Biochemist: The target is a carboxypeptidase regulatory-like domain-containing protein from Gimesia: MMKSIIYFLAMGALLLTGCGSGAEKLPELSDATGTILLDGKPLAGAQVSFEPQITNSVKAKASFGSTDEQGKFKLRYNATTDGVIPGKQIVRVSKLSGTNEEPGEEILPDKYNTQSTLTAEVTKEGPNDFTFDLKSK

The starting design is a 90-residue minibinder: SEEYEKELEREIARLEMQGKLMAQQILLELGEDDNGNVSVKVDFDSATNTVYLPGNDGNGKFKSPKARKKIRKLRRRMRKAIRKARRKLQ

Folding the sequences together gives this model.
């Protein structure tokens, strides 16, 4: 009896730890990729966000990505899951100039980040592959 | 002056957005998920150039030592960017 009780409590604690992690319910997600250009050239190392514009949901969560050496990005919803909540998105792009040792300024105009006018429509069916050709001026 | 205040406000917003995006990317790549709501605040008070990032106030949100280390490096990088922005505005 005592060994069974201890084992049950240990197993229950393990289950509670799993449940207590706040396992996130995943909404319907669609893959989304794209390319960022600056003045027609691939923009590497840029940070990209897709912010769903869902007016009746307080749980609309943004998806994030960064661009590679070809200016390509893939959006992630969380640490283990790729994708974006379908619908209309506000898109934001940001990149600092300089290095980690001497960080520079934001090189992109505000109309691409803090006051973004970039949008995208993510569909359930896809494909969702977007190209944003940004201008430095 | 009003022009200085407006330019300062824009610089703060720029730095906060960049910090948010970078911190979110770090957390995602290292498996630290805080429900996608990374908060960044920059204080351009002349006596303090303060940056508030996740885990800055001792709430200990990050479980991974690697994530904590990268966020500390990001904080230092942002403090340097704040100082550079101040010199530009002088």
């Amino acid at each position: 009896m005592m060994k069974s009780i201890i084992y049950f409590l240990a197993m229950g604690a393990l289950l509670l730890t799993g449940c207590g992690s706040g396992a996130e319910k995943l909404p319907e997600l669609s893959d989304a990729t794209g390319t960022i250009l600056l003045d027609g050239k691939p923009l590497a190392g840029a940070q990209v966000s897709f912010e769903p514009q869902i007016t009746n949901s307080v749980k609309a969560k943004a998806s994030f990505g960064s661009t590679d050496e070809q200016g390509k990005f893939k959006l992630r919803y969380n640490a283990t899951t790729d994708g974006v909540i379908p619908g209309k998105q506000i898109v934001r792009v940001s990149k600092l100039s300089g290095t980690n040792e001497e960080p520079g300024e934001e090189i992109l105009p505000d109309k691409y980040n803090t006051q973004s006018t970039l949008t995208a429509e993510v569909t359930k069916e896809g494909p969702n592959d977007f190209t944003f050709d940004l201008k430095s001026k | 002056s009003e022009e200085y205040e407006k330019e300062l406000e824009r610089e703060i917003a720029r730095l906060e957005m960049q910090g948010k995006l970078m911190a979110q990317q770090i957390l995602l790549e290292l498996g630290e998920d805080d429900n996608g709501n990374v908060s960044v605040k920059v204080d351009f008070d002349s006596a303090t150039n303060t940056v508030y990032l996740p885990g800055n106030d001792g709430n200990g949100k990050f479980k991974s030592p690697k994530a904590r280390k990268k966020i500390r490096k990001l904080r230092r990088r942002m403090r340097k960017a704040i100082r550079k922005a101040r010199r530009k505005l002088q």

Where do they meet?

Structural biologist: The structures are computed, and every verdict on binding is a prediction from a modelled interface, not a measurement. On the binder's first helix, R10 and R14 form salt bridges with target D110, M17 lies against target R92 and T114, and Q18 hydrogen-bonds to target S94. Further along, binder L21 and Q24 meet target F64, and binder L28 reaches target N78. The second helix rests by the target loop around P103. Each trial alters the best design so far, the parent.

Biochemist: What happens with the binder replacements Q24V, Q25Y and D33S?

Structural biologist: The modelled interface deteriorates. In the parent, Q24 rests on target F64, while Q25 and D33 only graze the target. The variant cannot be placed reliably, so the contacts cannot identify a culprit.

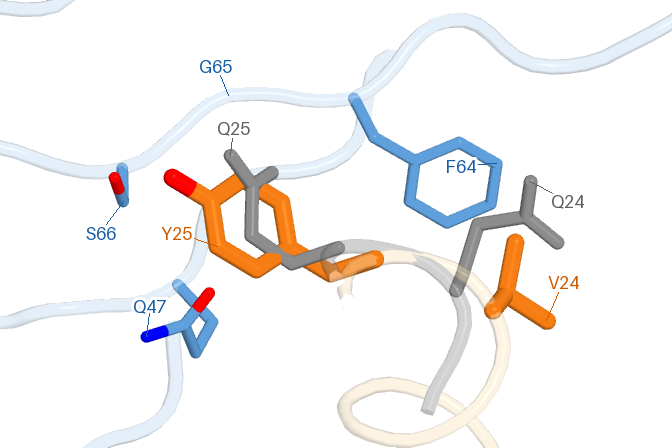
Q24V and Q25Y overlaid on the parent's pose near target Q47 and F64, with old side chains gray, new ones orange and target residues blue. The close-ups each come from a single predicted structure, whose polar contacts are dashed; only those that persist from model to model count as bonds in the text.

Biochemist: And K88L, on the second helix?

Structural biologist: It is predicted to be harmful. Leucine cannot keep lysine's salt bridge with target E105. That may contribute, but the variant's position is too uncertain to tell. The starting design remains the parent.

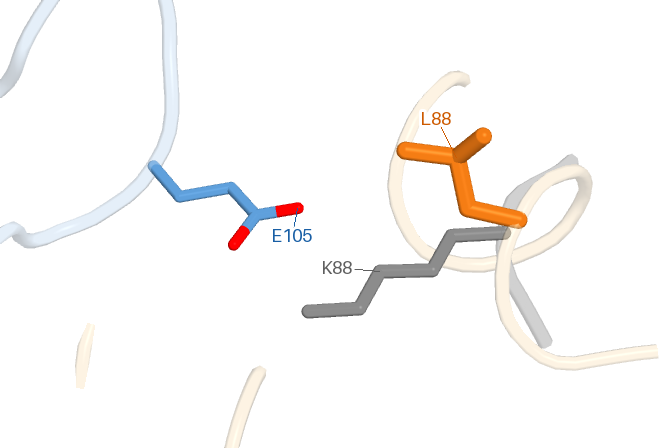
K88L overlaid on the parent's pose beside target E105.

Biochemist: What about L21F, on the first helix?

Structural biologist: The modelled interface improves greatly. Leucine touches target Q47 and F64; phenylalanine keeps both and adds V48, S49, R92 and S94. Its broad, flat ring probably covers these strands more fully. Elsewhere, binder A13 meets target T114 and binder N37 bonds to the backbone of target A60, although binder K88 loses its salt bridge. L21F is carried forward.

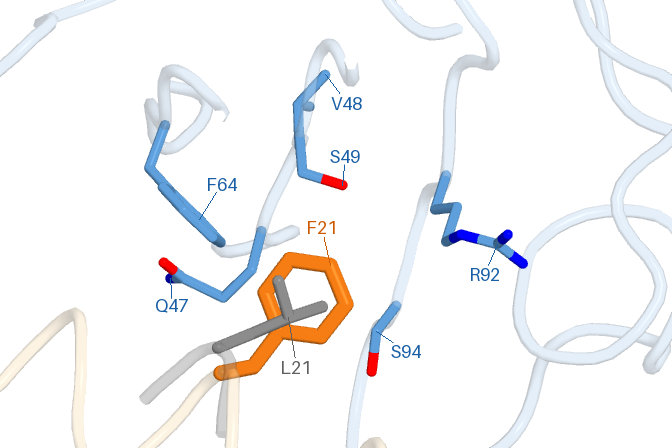
L21F among target Q47, V48, S49, F64, R92 and S94.

Biochemist: How does the loop replacement N37I fare?

Structural biologist: It is predicted to be very harmful. Asparagine hydrogen-bonds to the backbone of target A60 and A62 and leans on K61. Isoleucine only brushes A60, and the binder shifts. Its hydrocarbon side chain cannot make those bonds, which suggests that the amide anchors this loop.

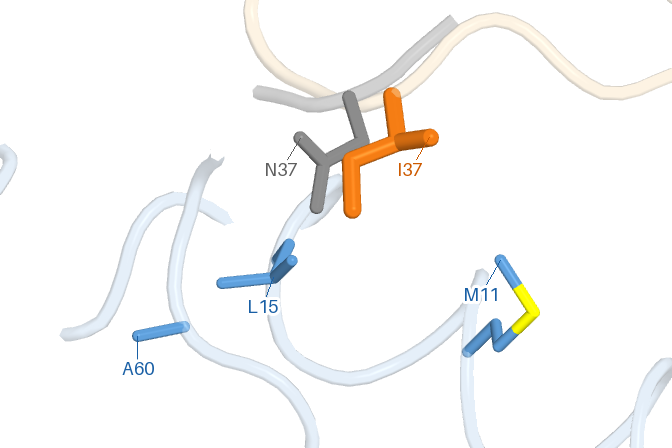
N37I near target M11, L15 and A60, with the parent overlaid on the new pose.

Biochemist: Suppose N37I comes with F21I and E32L?

Structural biologist: The modelled interface deteriorates sharply, and no dependable placement emerges. The binder gives up both its ring on the target strands and its loop amide, whereas E32 only skims target A79 in the parent. N37I alone might account for the damage.

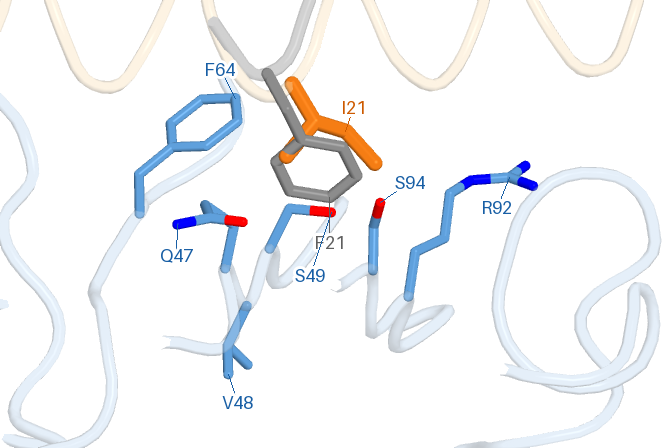
F21I with target Q47, S49, F64 and S94.

Biochemist: What do F21M, L28W and R77G do together?

Structural biologist: They are predicted to be very harmful. Tryptophan spreads across target F64 and R76 through A79, but methionine retains only target Q47 and F64 from the ring's contacts, and glycine largely releases target P103. The binder shifts, and its N37 loses the bond to target A60. The wider contact at 28 apparently cannot compensate.

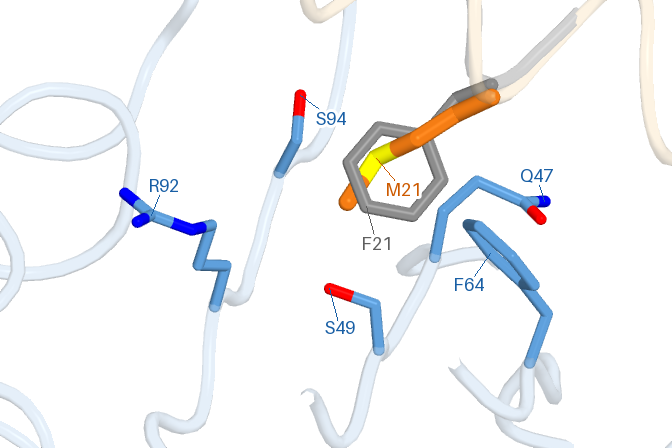
F21M near target Q47 and F64, with the parent overlaid on the new pose.

Biochemist: What about Q18R, N49V and R77M?

Structural biologist: The modelled interface improves. Binder R18 keeps glutamine's contact with target L96 and adds a hydrogen bond to the backbone of G104, plausibly through its longer reach. Binder position 49 has no steady target contact either way, and M77 touches target P103 more lightly than arginine does. None can be credited alone, and all three enter the new parent.

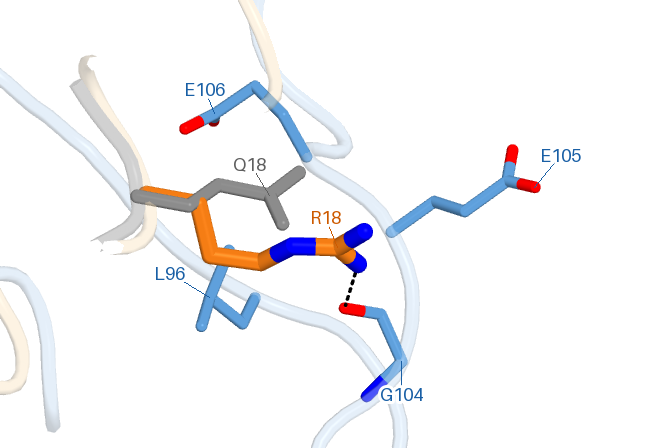
Q18R beside target L96, G104, E105 and E106.

Biochemist: How does the trial of R10P, K20M and D34Q turn out?

Structural biologist: The set is predicted to be harmless, without a gain, so the parent stays. Binder position 20 trades a salt bridge with target E51 for packing on F64, perhaps an even exchange. The parent's R10 and D34 have only glancing contacts to lose. Binder D33 also drops a salt bridge with target K61.

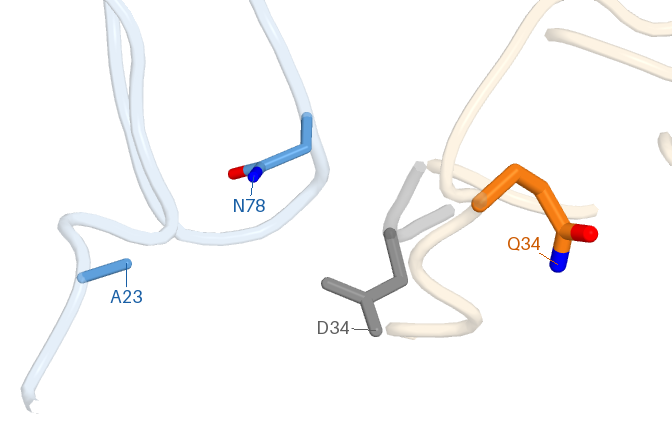
D34Q near target A23 and N78.

Biochemist: And M17L, L28M and D34I?

Structural biologist: The modelled interface holds level. Binder L17 keeps methionine's contacts with target R92, N113 and T114. Binder M28 extends beyond target N78 to R76 and A79, while binder position 34 stays peripheral. Contacts come and go elsewhere, and the set is not adopted.

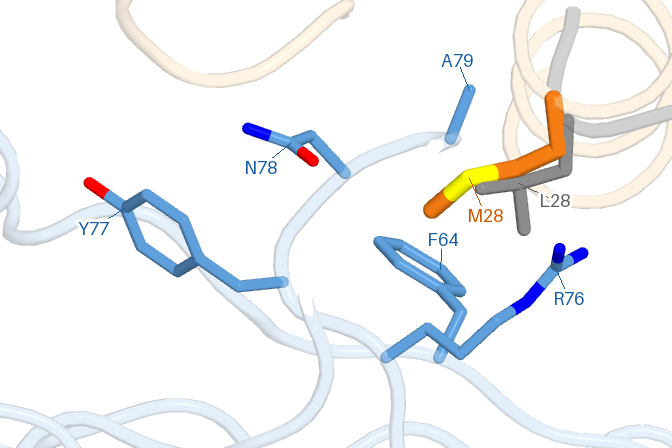
L28M beside target R76, N78 and A79.

Biochemist: What follows from F21Y, Q25E and D34E?

Structural biologist: The modelled interface deteriorates. Tyrosine hydrogen-bonds to target S49 but loses the packing on Q47, V48 and R92. Accommodating its hydroxyl may displace the ring. Binder positions 25 and 34 hardly touch the target before or after, though their replacements could still contribute.

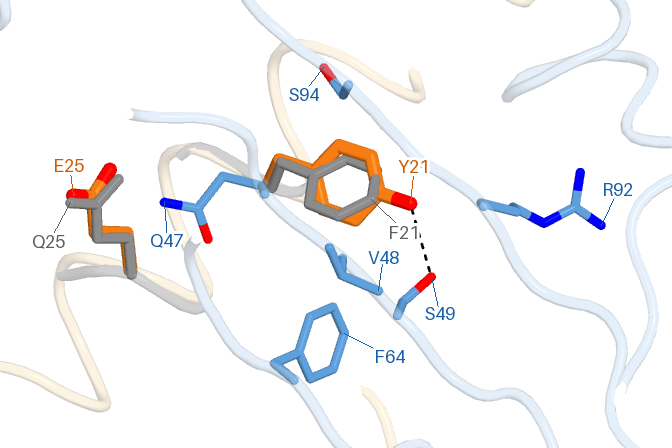
F21Y and Q25E near target Q47, S49, F64 and S94.

Biochemist: What about K20E, L28V and G36N?

Structural biologist: That combination is predicted to be very harmful. Reversing the charge at binder position 20 removes the salt bridge with target E51 and may cause repulsion. The shorter valine loses target N78. Binder N36 still only grazes target K61, but replacing a flexible glycine might strain the loop, and neighbouring N37 loses its bond to target A60. These effects cannot be separated here.

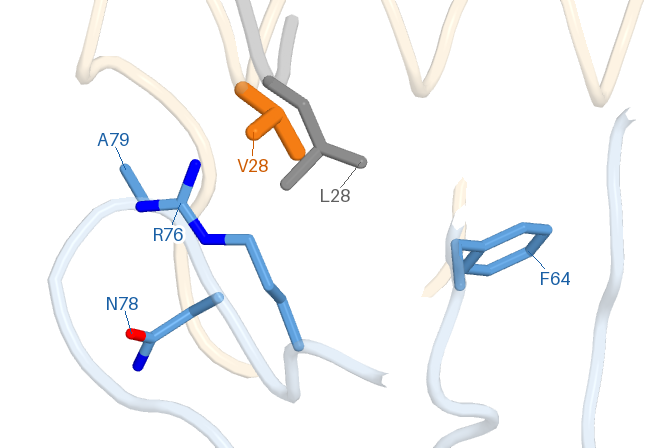
L28V near target R76, N78 and A79.

Biochemist: What does L28M do alone?

Structural biologist: It is predicted to be harmless. Methionine keeps target N78 and adds R76, while binder F21 slips off target V48. The extra reach brings no net benefit, so leucine stays.

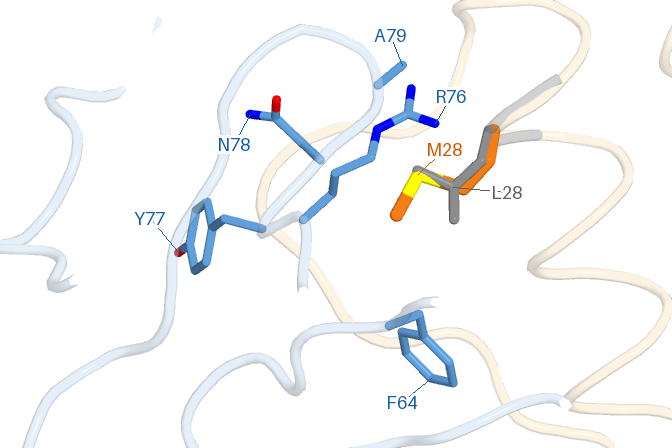
L28M with target F64, R76 and N78.

Biochemist: And M17L alone?

Structural biologist: The modelled interface fares about the same. Leucine covers target R92, N113 and T114 as methionine does, so either medium-sized hydrophobic side chain seems adequate. Binder R18 loses its bond to target G104, hinting that this bond is dispensable. The parent keeps M17.

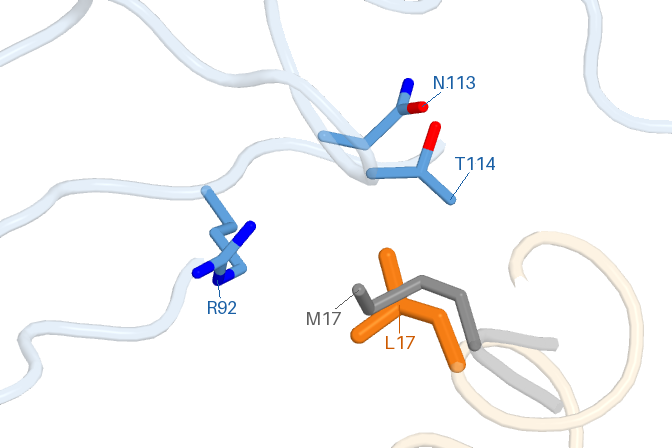
M17L against target R92, N113 and T114.

Biochemist: What happens with R14Y?

Structural biologist: The modelled interface deteriorates greatly. Tyrosine hydrogen-bonds to target E106 and lies against T114, but it has no charge to replace arginine's salt bridge with target D110. Along the helix, binder M17, K20 and M22 lose target R92, E51 and L96, respectively. The charge pair may help seat the whole helix.

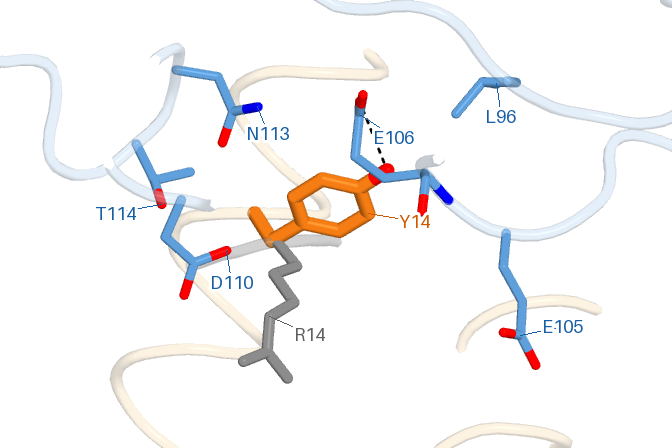
R14Y among target E106, D110 and T114.

Biochemist: And next door, A13E?

Structural biologist: This replacement is predicted to be harmless. Glutamate preserves alanine's contact with target T114 and adds a hydrogen bond to Q115. That bond may only repay the cost of shedding water. Alanine is retained.

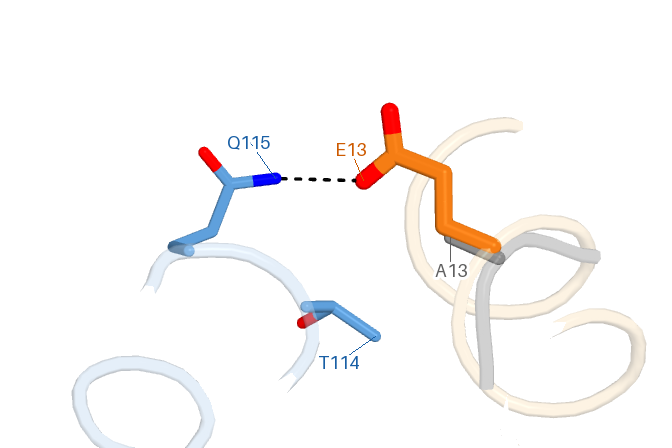
A13E beside target T114 and Q115.

Biochemist: How about M17F, R18Q and K63S?

Structural biologist: Together they are predicted to be very harmful. Binder F17 adds target S94, while binder F21 loses target R92, so the rings may compete for space. Binder Q18 keeps target L96 but lacks the bond to G104, and binder position 63 makes no lasting contact. Crowding is plausible, but this trial does not isolate it.

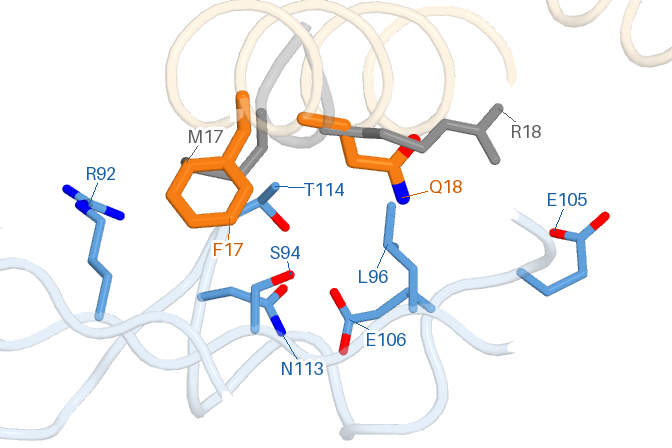
M17F and R18Q near target R92, S94, L96 and T114.

Biochemist: What comes of F21M, Q25H and L28D?

Structural biologist: The modelled interface deteriorates severely. Methionine holds target Q47, V48 and S94 but gives up S49, F64 and R92. Aspartate turns leucine's packing on target N78 into a light touch, and histidine loses a faint contact with target Q47. The missing ring is a likely contributor, though burying a charge at 28 could also be costly.

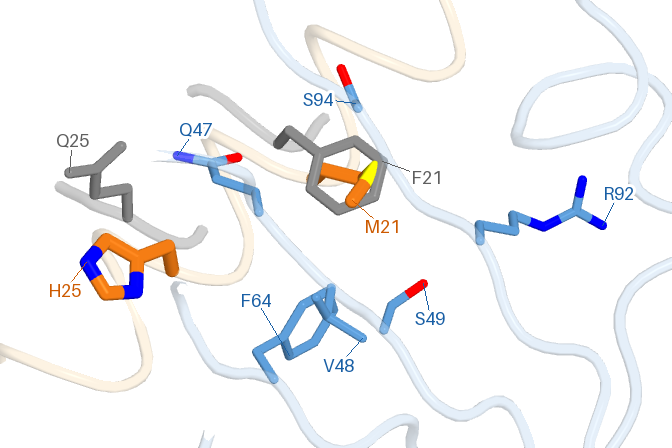
F21M and Q25H near target Q47, V48, F64 and S94.

Biochemist: What does D34I do by itself?

Structural biologist: It is predicted to be harmless, and is not kept. Either side chain only skims target K61. That lysine loses its salt bridge with binder D33 and gains a bond to the backbone of binder G36, which may balance out.

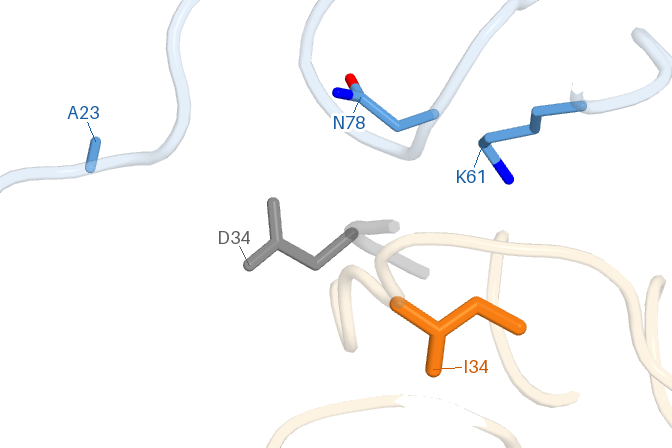
D34I near target A23, K61 and N78.

Biochemist: And D33W?

Structural biologist: The modelled interface neither improves nor deteriorates appreciably. Tryptophan exchanges the salt bridge with target K61 for packing on K61, S63, F64 and Y77, while still touching N78. The backbone-to-backbone hydrogen bond with target A79 survives, which may explain why such different side chains are tolerated. The parent stands.

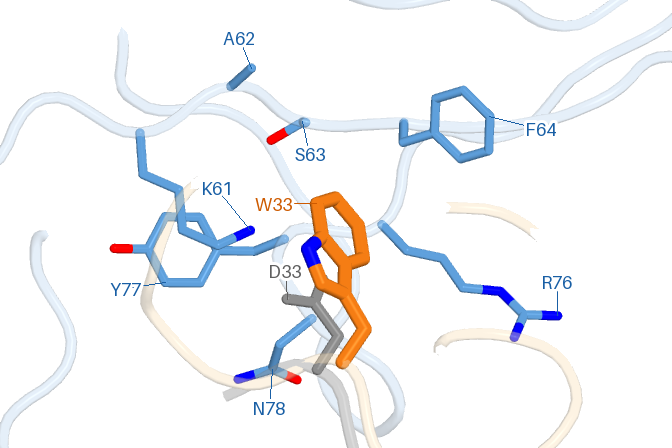
D33W among target K61, S63, F64, Y77 and N78.

Biochemist: Which design is best overall?

Structural biologist: The one carrying L21F, Q18R, N49V and R77M, whose modelled interface is confidently placed and greatly improved over the start: SEEYEKELEREIARLEMRGKFMAQQILLELGEDDNGNVSVKVDFDSATVTVYLPGNDGNGKFKSPKARKKIRKLRRMMRKAIRKARRKLQ

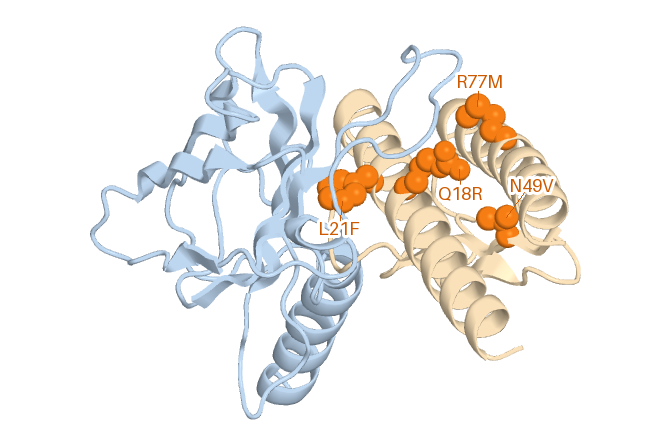
The final complex, with the target pale blue, the binder pale orange and side chains that differ from the start as orange spheres.

Biochemist: So what does this target want from a binder?

Structural biologist: The predictions favor a helix with phenylalanine at 21, covering the target strands around Q47, S49, F64 and S94. They also favor two polar anchors: binder R14 paired with target D110, and binder N37 bonded to the backbone of target A60 and A62. Single replacements support all three choices.

Around these, they favor methionine or leucine at binder positions 17 and 28, against target T114 and N78 respectively. Arginine at 18, beside target L96, has support only in combination. Binder positions 13, 33 and 34 each tolerate a very different side chain without gain.

They argue against removing either anchor, and every variant that replaces binder F21 fares worse, even with tyrosine, although each carries other replacements too. Glutamate at binder position 20, phenylalanine at 17, valine or aspartate at 28, and losing glycine at 36 are suspect on similarly mixed evidence. Extra contacts at the edges are predicted to offer little compared with keeping the ring and both anchors seated.